# Tuning a nanobody against an Aeromicrobium NTF2 family protein

The target is a nuclear transport factor 2 (NTF2) family protein from Aeromicrobium.

Target sequence: MLARGMRMTTCAMALAGALLLGGCGGDDGSDTPTTTTPTPTASAQDEAVAVLEAYWDERVRVETSGAYDTADFSRTLAPSETEPMLARYAQFEAGNFRRTGEPELRDYTATVDGTSAIATVCVNEDKWGAEADGEVVEPEAAGWYASSHRLEQTDGTWLIVGEADTPSGISC

Starting nanobody, numbered sequentially along the chain: EVKLVESGGGLVQPGGSLRLSCAASGSLSGFSYMGWYRQTPGKQRDLVADIYLRVLKNYGDSVKGRFTISRDNTKNTVYLQMNSLKPEDTAVYYCYGEAYDGKEYWGQGTQVTVSS

Folding the sequences together gives this model.
């Protein structure tokens, strides 16, 4: 959704130094129906959705509060995506820019293919306005749109690695 | 379908001014970003200026203080005011827009020539 400069996805270097998100639960590769700890294991789809949801939640929190130095995308964005985001936030801070109100977010979904996924959320920014250096704008009515991102799993951890075309069959 | 059309290019002497216009055939309300890029032969397109959500403006380093971007929704037009033009500003200037859904639009370009 950000400007082209905000979305400068240079070569996606899949250098993953991130720790695995610890899956707690069953302890071994036993295939027997022995249940020692009935901890539900989230599906890969649920995990991909959770990452996209956390990404949007952090964006909304930071961009609405203007507290850009508190932004933390380490659990949602690959490093190649985090750097451009933080560079853009430095520009937002320098311009005294912030969003006002909040967006509407609904209908999170994901499709998973092995260690790759596309996650989608329906977004409406009509009530999520903006101001910079004392200039306030009311939102323009743009309506609902789909925001889709590609995720990759490395060592059990799903991270956003870029934007993606919205899969056919999703309508916002 | 939205279409972007540039105008206002031309030949100008060093130190002169030009104003580029980019008219959208639809409404500008569908764009979260609008901006200008330029390209010289053999080079990549470089950001000149953009405007995000009608309030946050960003400029390339070589044009800061000389160029101003503005947006007029009543005329469905984005402007680039170019002052203190230099020969190195000679390029084809492209209008760019990004819709809320991420779809990108480019104009056909307009030539700006600053001759010494």
């Amino acid at each position: 959704m950000l400007a082209r400069g905000m979305r400068m996805t240079t070569c996606a270097m899949a250098l993953a130094g991130a720790l695995l998100l610890g899956g707690c639960g069953g302890d071994d590769g036993s295939d027997t129906p022995t249940t020692t700890t009935p901890t539900p294991t989230a599906s890969a789809q649920d995990e991909a959705v959770a990452v996209l949801e956390a990404y949007w939640d952090e964006r909304v929190r930071v961009e609405t509060s203007g507290a850009y130095d508190t932004a933390d995308f380490s659990r949602t964005l690959a490093p190649s995506e985090t750097e451009p985001m933080l560079a853009r936030y430095a520009q937002f801070e320098a311009g005294n820019f912030r969003r006002t109100g909040e967006p509407e977010l609904r209908d999170y979904t994901a499709t998973v293919d092995g260690t790759s996924a596309i996650a989608t959320v329906c977004v409406n920014e009509d009530k999520w306005g903006a101001e910079a250096d004392g200039e306030v704008v009311e939102p323009e009515a743009a309506g609902w749109y789909a925001s889709s991102h590609r995720l990759e799993q490395t060592d059990g951890t799903w991270l956003i690695v870029g934007e993606a075309d919205t899969p056919s069959g999703i309508s916002c | 379908e939205v279409k972007l059309v540039e105008s206002g290019g031309g030949l100008v002497q060093p130190g002169g001014s030009l104003r580029l216009s980019c008219a959208a055939s639809g409404s500008l309300s569908g764009f979260s970003y609008m901006g200008w890029y330029r390209q010289t032969p053999g080079k990549q397109r470089d950001l000149v200026a953009d405007i995000y959500l009608r309030v946050l403006k960003n400029y390339g380093d070589s044009v800061k203080g000389r160029f101003t971007i503005s947006r007029d929704n009543t005329k469905n037009t984005v402007y680039l005011q170019m002052n203190s033009l230099k020969p190195e500003d000679t390029a084809v200037y492209y209008c760019y827009g990004e819709a809320y859904d991420g779809k990108e639009y480019w104009g056909q370009g307009t030539q700006v020539t600053v001759s010494s």

All structures and outcomes here come from comparing computational predictions, and none has been measured.

## Contacts from CDR2 and CDR3

Should L56M+Y100R be made, recognition of the target is predicted to improve over the starting design. In CDR2, Met56 keeps leucine's packing on target Phe92 and Phe97 and trades target Gly95 for Ala132. In CDR3, Tyr100 only packs against target Glu125, Ala142 and Tyr145, whereas Arg100 forms a salt bridge to Glu125 and still rests on the other two. That charge pairing plausibly helps, despite the like charge of target Arg99 nearby, but neither mutation is tested alone. This variant becomes the baseline, the best design so far.

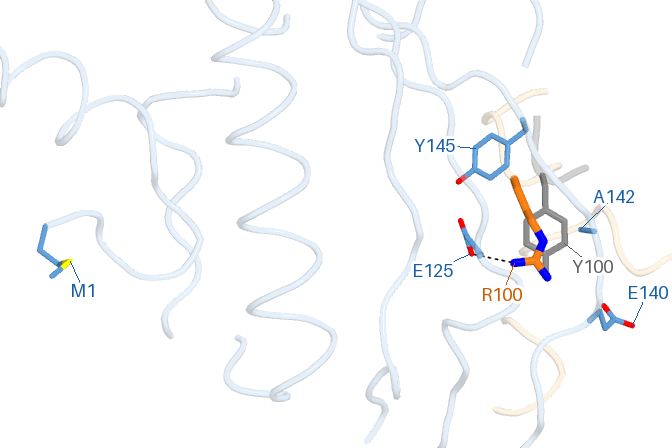
Y100R near target Glu125, Glu140, Ala142 and Tyr145, with the old side chain gray, the new one orange and target residues blue. Only one of the repeated predictions is pictured each time, with dashes for its possible hydrogen bonds; the description keeps to bonds found in a majority of the models.

Per the model, binding after Y52G+R100K falls far below the baseline. No reliable pose emerges, so we can only reason from the old contacts. Glycine removes the CDR2 ring that packs on target Phe92 and Phe97, while lysine keeps the charge at binder position 100 but lacks arginine's broad guanidinium group. Losing the ring looks like the more drastic change, though either could matter. Both are discarded.

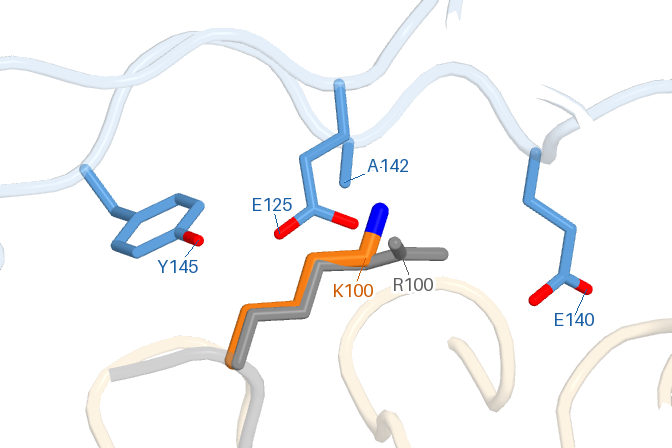
R100K overlaid on the earlier pose, with target Glu125, Glu140, Ala142 and Tyr145.

## CDR1 and the tip of CDR2

For binding to the target, L28H+S29V is predicted to be inconsequential. In CDR1, Leu28 grazes target Glu140 and Ser29 packs against it, while neither replacement holds a steady contact. This edge of the interface apparently contributes little. The baseline stays.

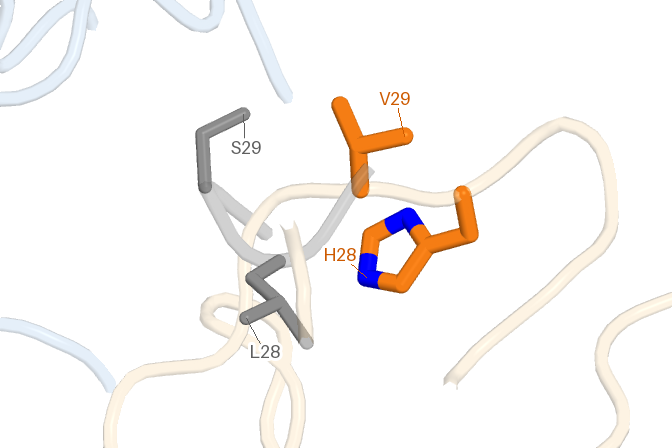
L28H+S29V with the old binder overlaid on the new pose, and no target residue close enough to draw.

With S29G+V55Y introduced, the computed affinity drops sharply, and the model cannot place the binder with confidence. Ser29 has only its contact with target Glu140 to lose, and the previous variant tolerates losing it. Val55, however, nestles among target Phe97, Ala130, Glu131, Ala132, Glu135 and Val137. I suspect tyrosine is too bulky there, although glycine could also loosen CDR1. Neither is kept.

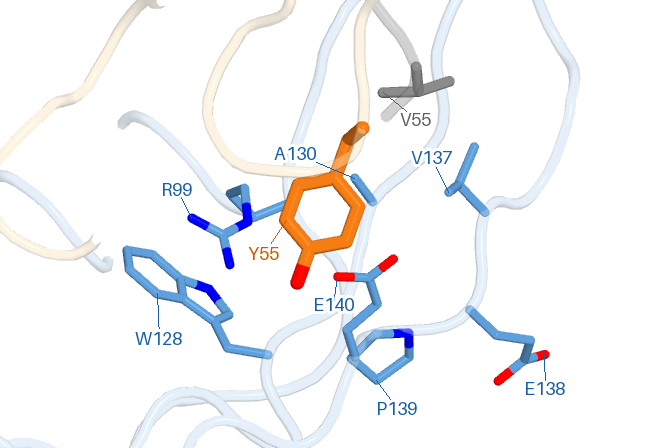
V55Y with target Arg99, Trp128, Ala130 and Val137 through Glu140.

S29A+M56L is likely an improvement. Ala29 keeps serine's contact with target Glu140 and adds Ala142. The restored Leu56 covers target Phe92, Phe97 and Ala132 as methionine does, and regains Gly95. Small nonpolar side chains and branched ones can both pack with little loss of flexibility, and either gain could explain the result. The baseline now carries S29A+Y100R.

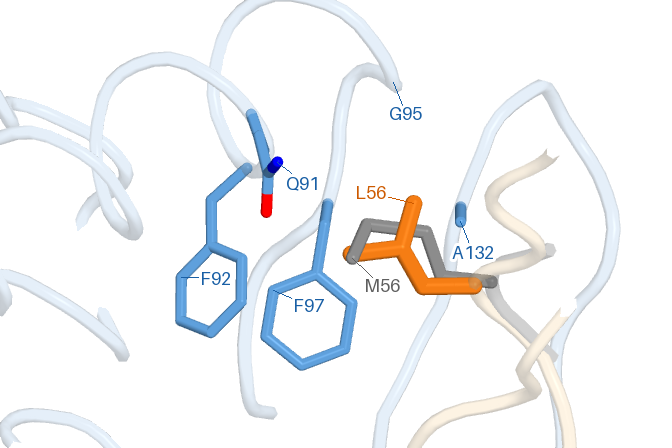
M56L beside target Gln91, Phe92, Gly95, Phe97 and Ala132.

## CDR3 and the target's charged residues

Should Y96L+E98D be made, recognition is expected to deteriorate. In CDR3, Tyr96 brushes target Arg7 and Glu98 forms a salt bridge with it. Leu96 has no steady contact, and the shorter Asp98 only skims target Ala3. The pose also shifts, and binder Tyr33 comes off target Arg88, so the cost may come from that rearrangement as much as from any single contact. The baseline is unchanged.

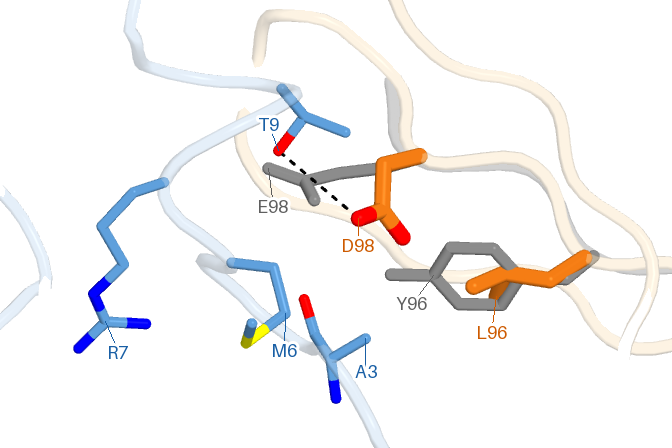
Y96L+E98D near target Ala3, Met6, Arg7 and Thr9.

Per the model, L53V+R100T sends binding steeply downward, leaving no trustworthy pose. In the baseline, Leu53 of CDR2 packs on target Phe97, Arg99 and Ala130, while Arg100 bridges to both Glu125 and Glu140 on the target. Both replacements are shorter, and threonine is uncharged, so two anchors may be weakened at once. Neither carries forward.

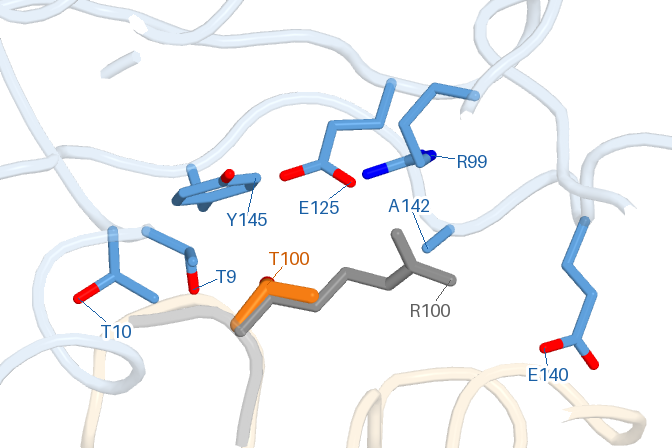
R100T overlaid on the earlier pose, with target Arg99, Glu125, Glu140, Ala142 and Tyr145.

E98K+G102S makes no real difference to predicted binding. Glu98 pairs with target Arg7 but sits close to the like charge of target Glu163. Lys98 gives up the first partner and forms a salt bridge with the second. Also in CDR3, Ser102 hydrogen-bonds to Glu163, which glycine hardly reaches, while binder Tyr33 loses its packing on target Arg88. Gains and losses seem to cancel, and the baseline stays.

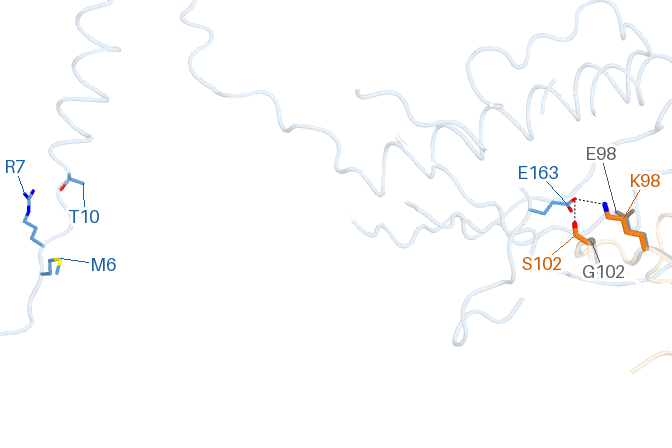
E98K+G102S with target Met6, Arg7, Thr10 and Glu163.

## The aromatic patch at target Phe92 and Phe97

With Y52F+L53F introduced, the modelled affinity falls. Phe52 still packs on target Phe92 and Phe97, and Phe53 keeps leucine's partners, target Phe97, Arg99 and Ala130. Elsewhere, binder Tyr33 and Val55 lose target Arg88 and Ala130, respectively, while binder Asp101 gains Tyr145. These contacts give no clear explanation, though the larger ring at position 53 may disturb the fit. Both mutations are dropped.

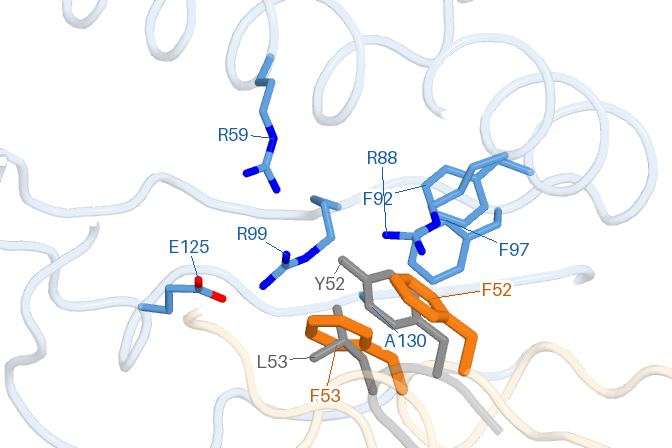
Y52F+L53F among target Arg88, Phe92, Phe97, Arg99 and Ala130.

Y52E+N58H is likely a major setback. The model finds no convincing pose. Asn58 in CDR2 has only a glancing contact with target Gln91, so the stronger suspect is Glu52, which puts a carboxylate where an aromatic ring lay against the two target phenylalanines. The baseline stands.

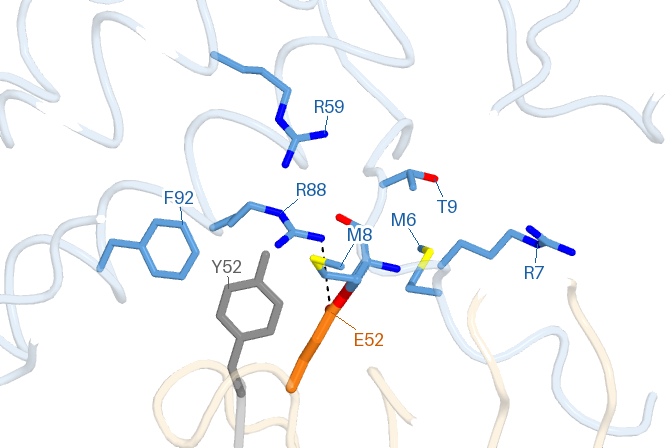
Y52E with target residues including Arg59, Arg88 and Phe92.

## Around target Glu163 and Glu140

Should E98R+D101N be made, recognition is predicted to deteriorate badly. Arg98 switches from glutamate's partner, target Arg7, to Glu163, just as lysine does. Asn101 keeps aspartate's faint contacts with target Tyr145 and Ala146 and also grazes Glu163. Binder Tyr33 and Val55 lose target Arg88 and Ala130, but these changes hardly explain so large a drop. A salt bridge to Glu163 evidently guarantees nothing, and the variant is set aside.

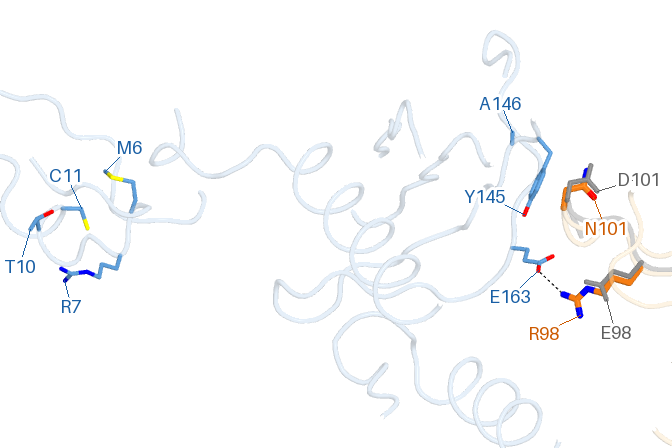
E98R+D101N near target Arg7, Tyr145, Ala146 and Glu163.

Per the model, R54Y+G102S moves binding neither up nor down. Arg54 in CDR2 packs on target Val137 and Glu140, forms a salt bridge with Glu140 and hydrogen-bonds to the backbone of target Glu138. Tyr54 keeps the packing and makes a hydrogen bond to Glu140 instead, while Ser102 again bonds to target Glu163. The salt bridge from binder framework Arg71 to Glu140 disappears too. Arg54's charge looks dispensable, unless the serine compensates. The baseline stays.

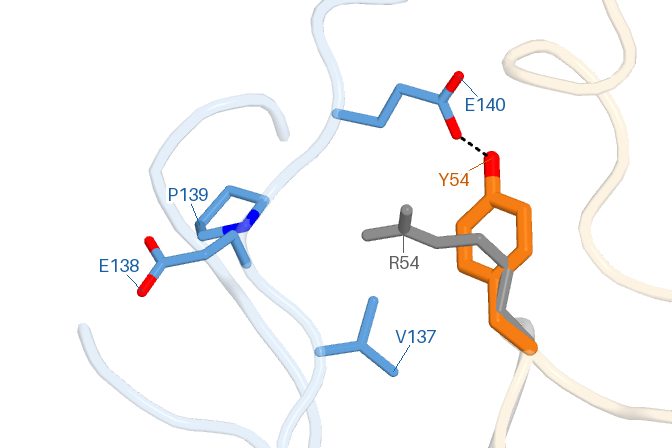
R54Y beside target Val137, Glu138, Pro139 and Glu140.

For predicted binding, R100Q+D101Y is harmful. Gln100 still packs on target Tyr145 and hydrogen-bonds to Glu125, but it cannot reproduce arginine's salt bridges to Glu125 and Glu140. Tyr101 lacks even aspartate's light contact with target Tyr145 and Ala146. The result fits a preference for positive charge at position 100, without isolating it. Neither mutation is retained.

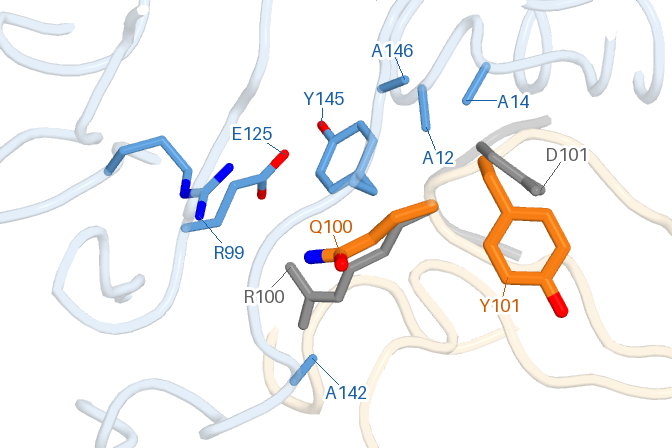
R100Q+D101Y with target Arg99, Glu125, Ala142, Tyr145 and Ala146.

With R54A+E98K introduced, the computed affinity rises. Ala54 gives up arginine's salt bridge and backbone hydrogen bond, and only brushes target Val137 and Glu140. Lys98 again trades target Arg7 for Glu163, turning a repulsion into an attraction, and binder Tyr33 loses its packing on target Arg88.

E98K gives no gain alongside G102S, so the pairing seems to matter. Perhaps Arg54 is redundant when binder Arg71 and Arg100 already serve target Glu140, but the contacts don't settle it. Both mutations join the baseline.

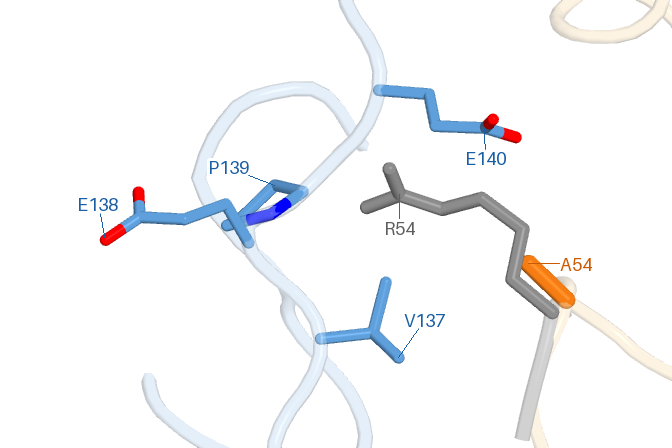
R54A next to target Val137, Glu138, Pro139 and Glu140.

## The CDR2 patch and the Tyr145 side of the site

V55Y+D101P is likely a severe setback. The binder again has no dependable pose. Tyrosine replaces the compact Val55 amid target Phe97, Glu131, Ala132, Glu135 and Val137, and proline constrains CDR3 where Asp101 packs on target Tyr145. Proline may contribute, but V55Y has now fared this way with two different partners, which points to crowding at position 55. The baseline is kept.

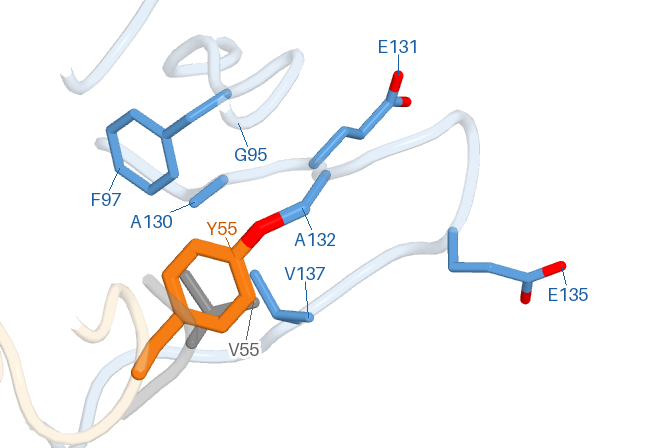
V55Y among target Phe97, Ala130, Glu131, Ala132, Glu135 and Val137.

Should Y52E+G102A be made, recognition is expected to deteriorate. This time there is a pose, though a shifted one. Glu52 forms a salt bridge with target Arg88 and still touches Phe92, but loses Phe97. Ala102, like glycine, only skims target Glu163, and binder Arg100 comes off target Ala142. The new charge pair seems a poor exchange for aromatic packing, and neither mutation is adopted.

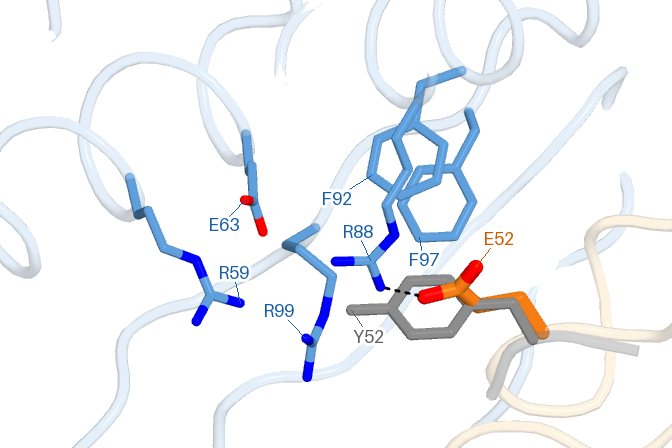
Y52E with target Arg59, Glu63, Arg88, Phe92, Phe97 and Arg99.

Per the model, binding after Y33F+R100N moves downward. In CDR1, Phe33 packs on target Arg88, which tyrosine only grazes in this baseline. Asn100 keeps target Tyr145 but loses Ala142 and both salt bridges, to Glu125 and Glu140. Binder Ala29 and Arg71 also let go of Glu140, although binder Asn73 gains packing there. Weaker engagement of the two glutamates is the likeliest cause, and the baseline stays.

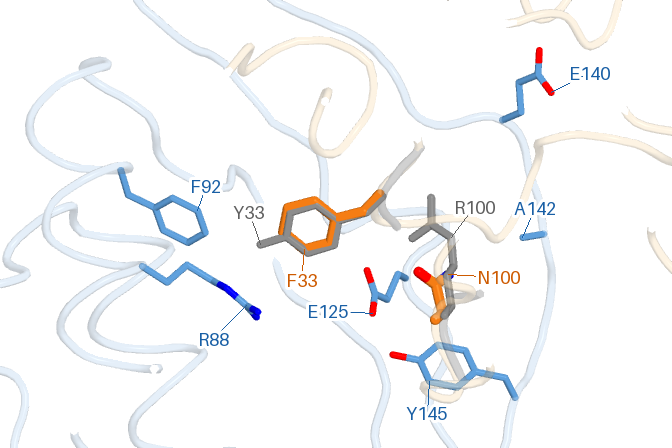
Y33F+R100N with target Arg88, Phe92, Glu125, Glu140, Ala142 and Tyr145.

## What the target wants from a binder

The best design overall carries S29A+R54A+E98K+Y100R. It is predicted to bind far better than the starting nanobody, with a confidently modelled interface.

Final sequence: EVKLVESGGGLVQPGGSLRLSCAASGSLAGFSYMGWYRQTPGKQRDLVADIYLAVLKNYGDSVKGRFTISRDNTKNTVYLQMNSLKPEDTAVYYCYGKARDGKEYWGQGTQVTVSS

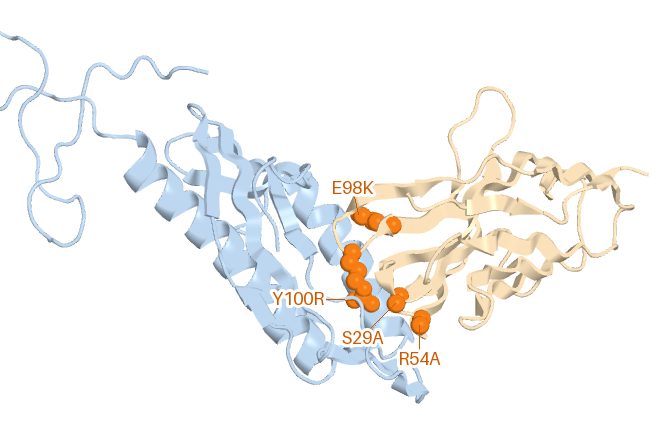
The whole final complex, with the target pale blue, the binder pale orange and side chains that differ from the start as orange spheres.

The predictions favor a hydrophobic CDR2 fitted around target Phe97: tyrosine at 52 and leucine at 56, both also covering target Phe92, leucine at 53, and a compact valine at 55 reaching toward target Ala132 and Val137. Methionine also appears workable at 56.

Against the target's acidic residues, they favor arginine at binder position 100, which bridges to target Glu125 and Glu140 while packing on Ala142 and Tyr145. Every variant replacing it does worse, even with lysine, though always alongside a second mutation. Framework Arg71 and Asn73 also hold target Glu140. Lysine at 98, facing target Glu163, is favored together with alanine at 54. Binder position 29 looks tolerant, with alanine a good fit, and Asp101 is worth keeping beside target Tyr145.

The predictions argue against glycine or glutamate at binder position 52, tyrosine at 55, resizing Leu53, and neutral side chains at 100. They also caution against judging by salt bridges alone, since a variant can gain one and lose predicted affinity, or give one up and improve.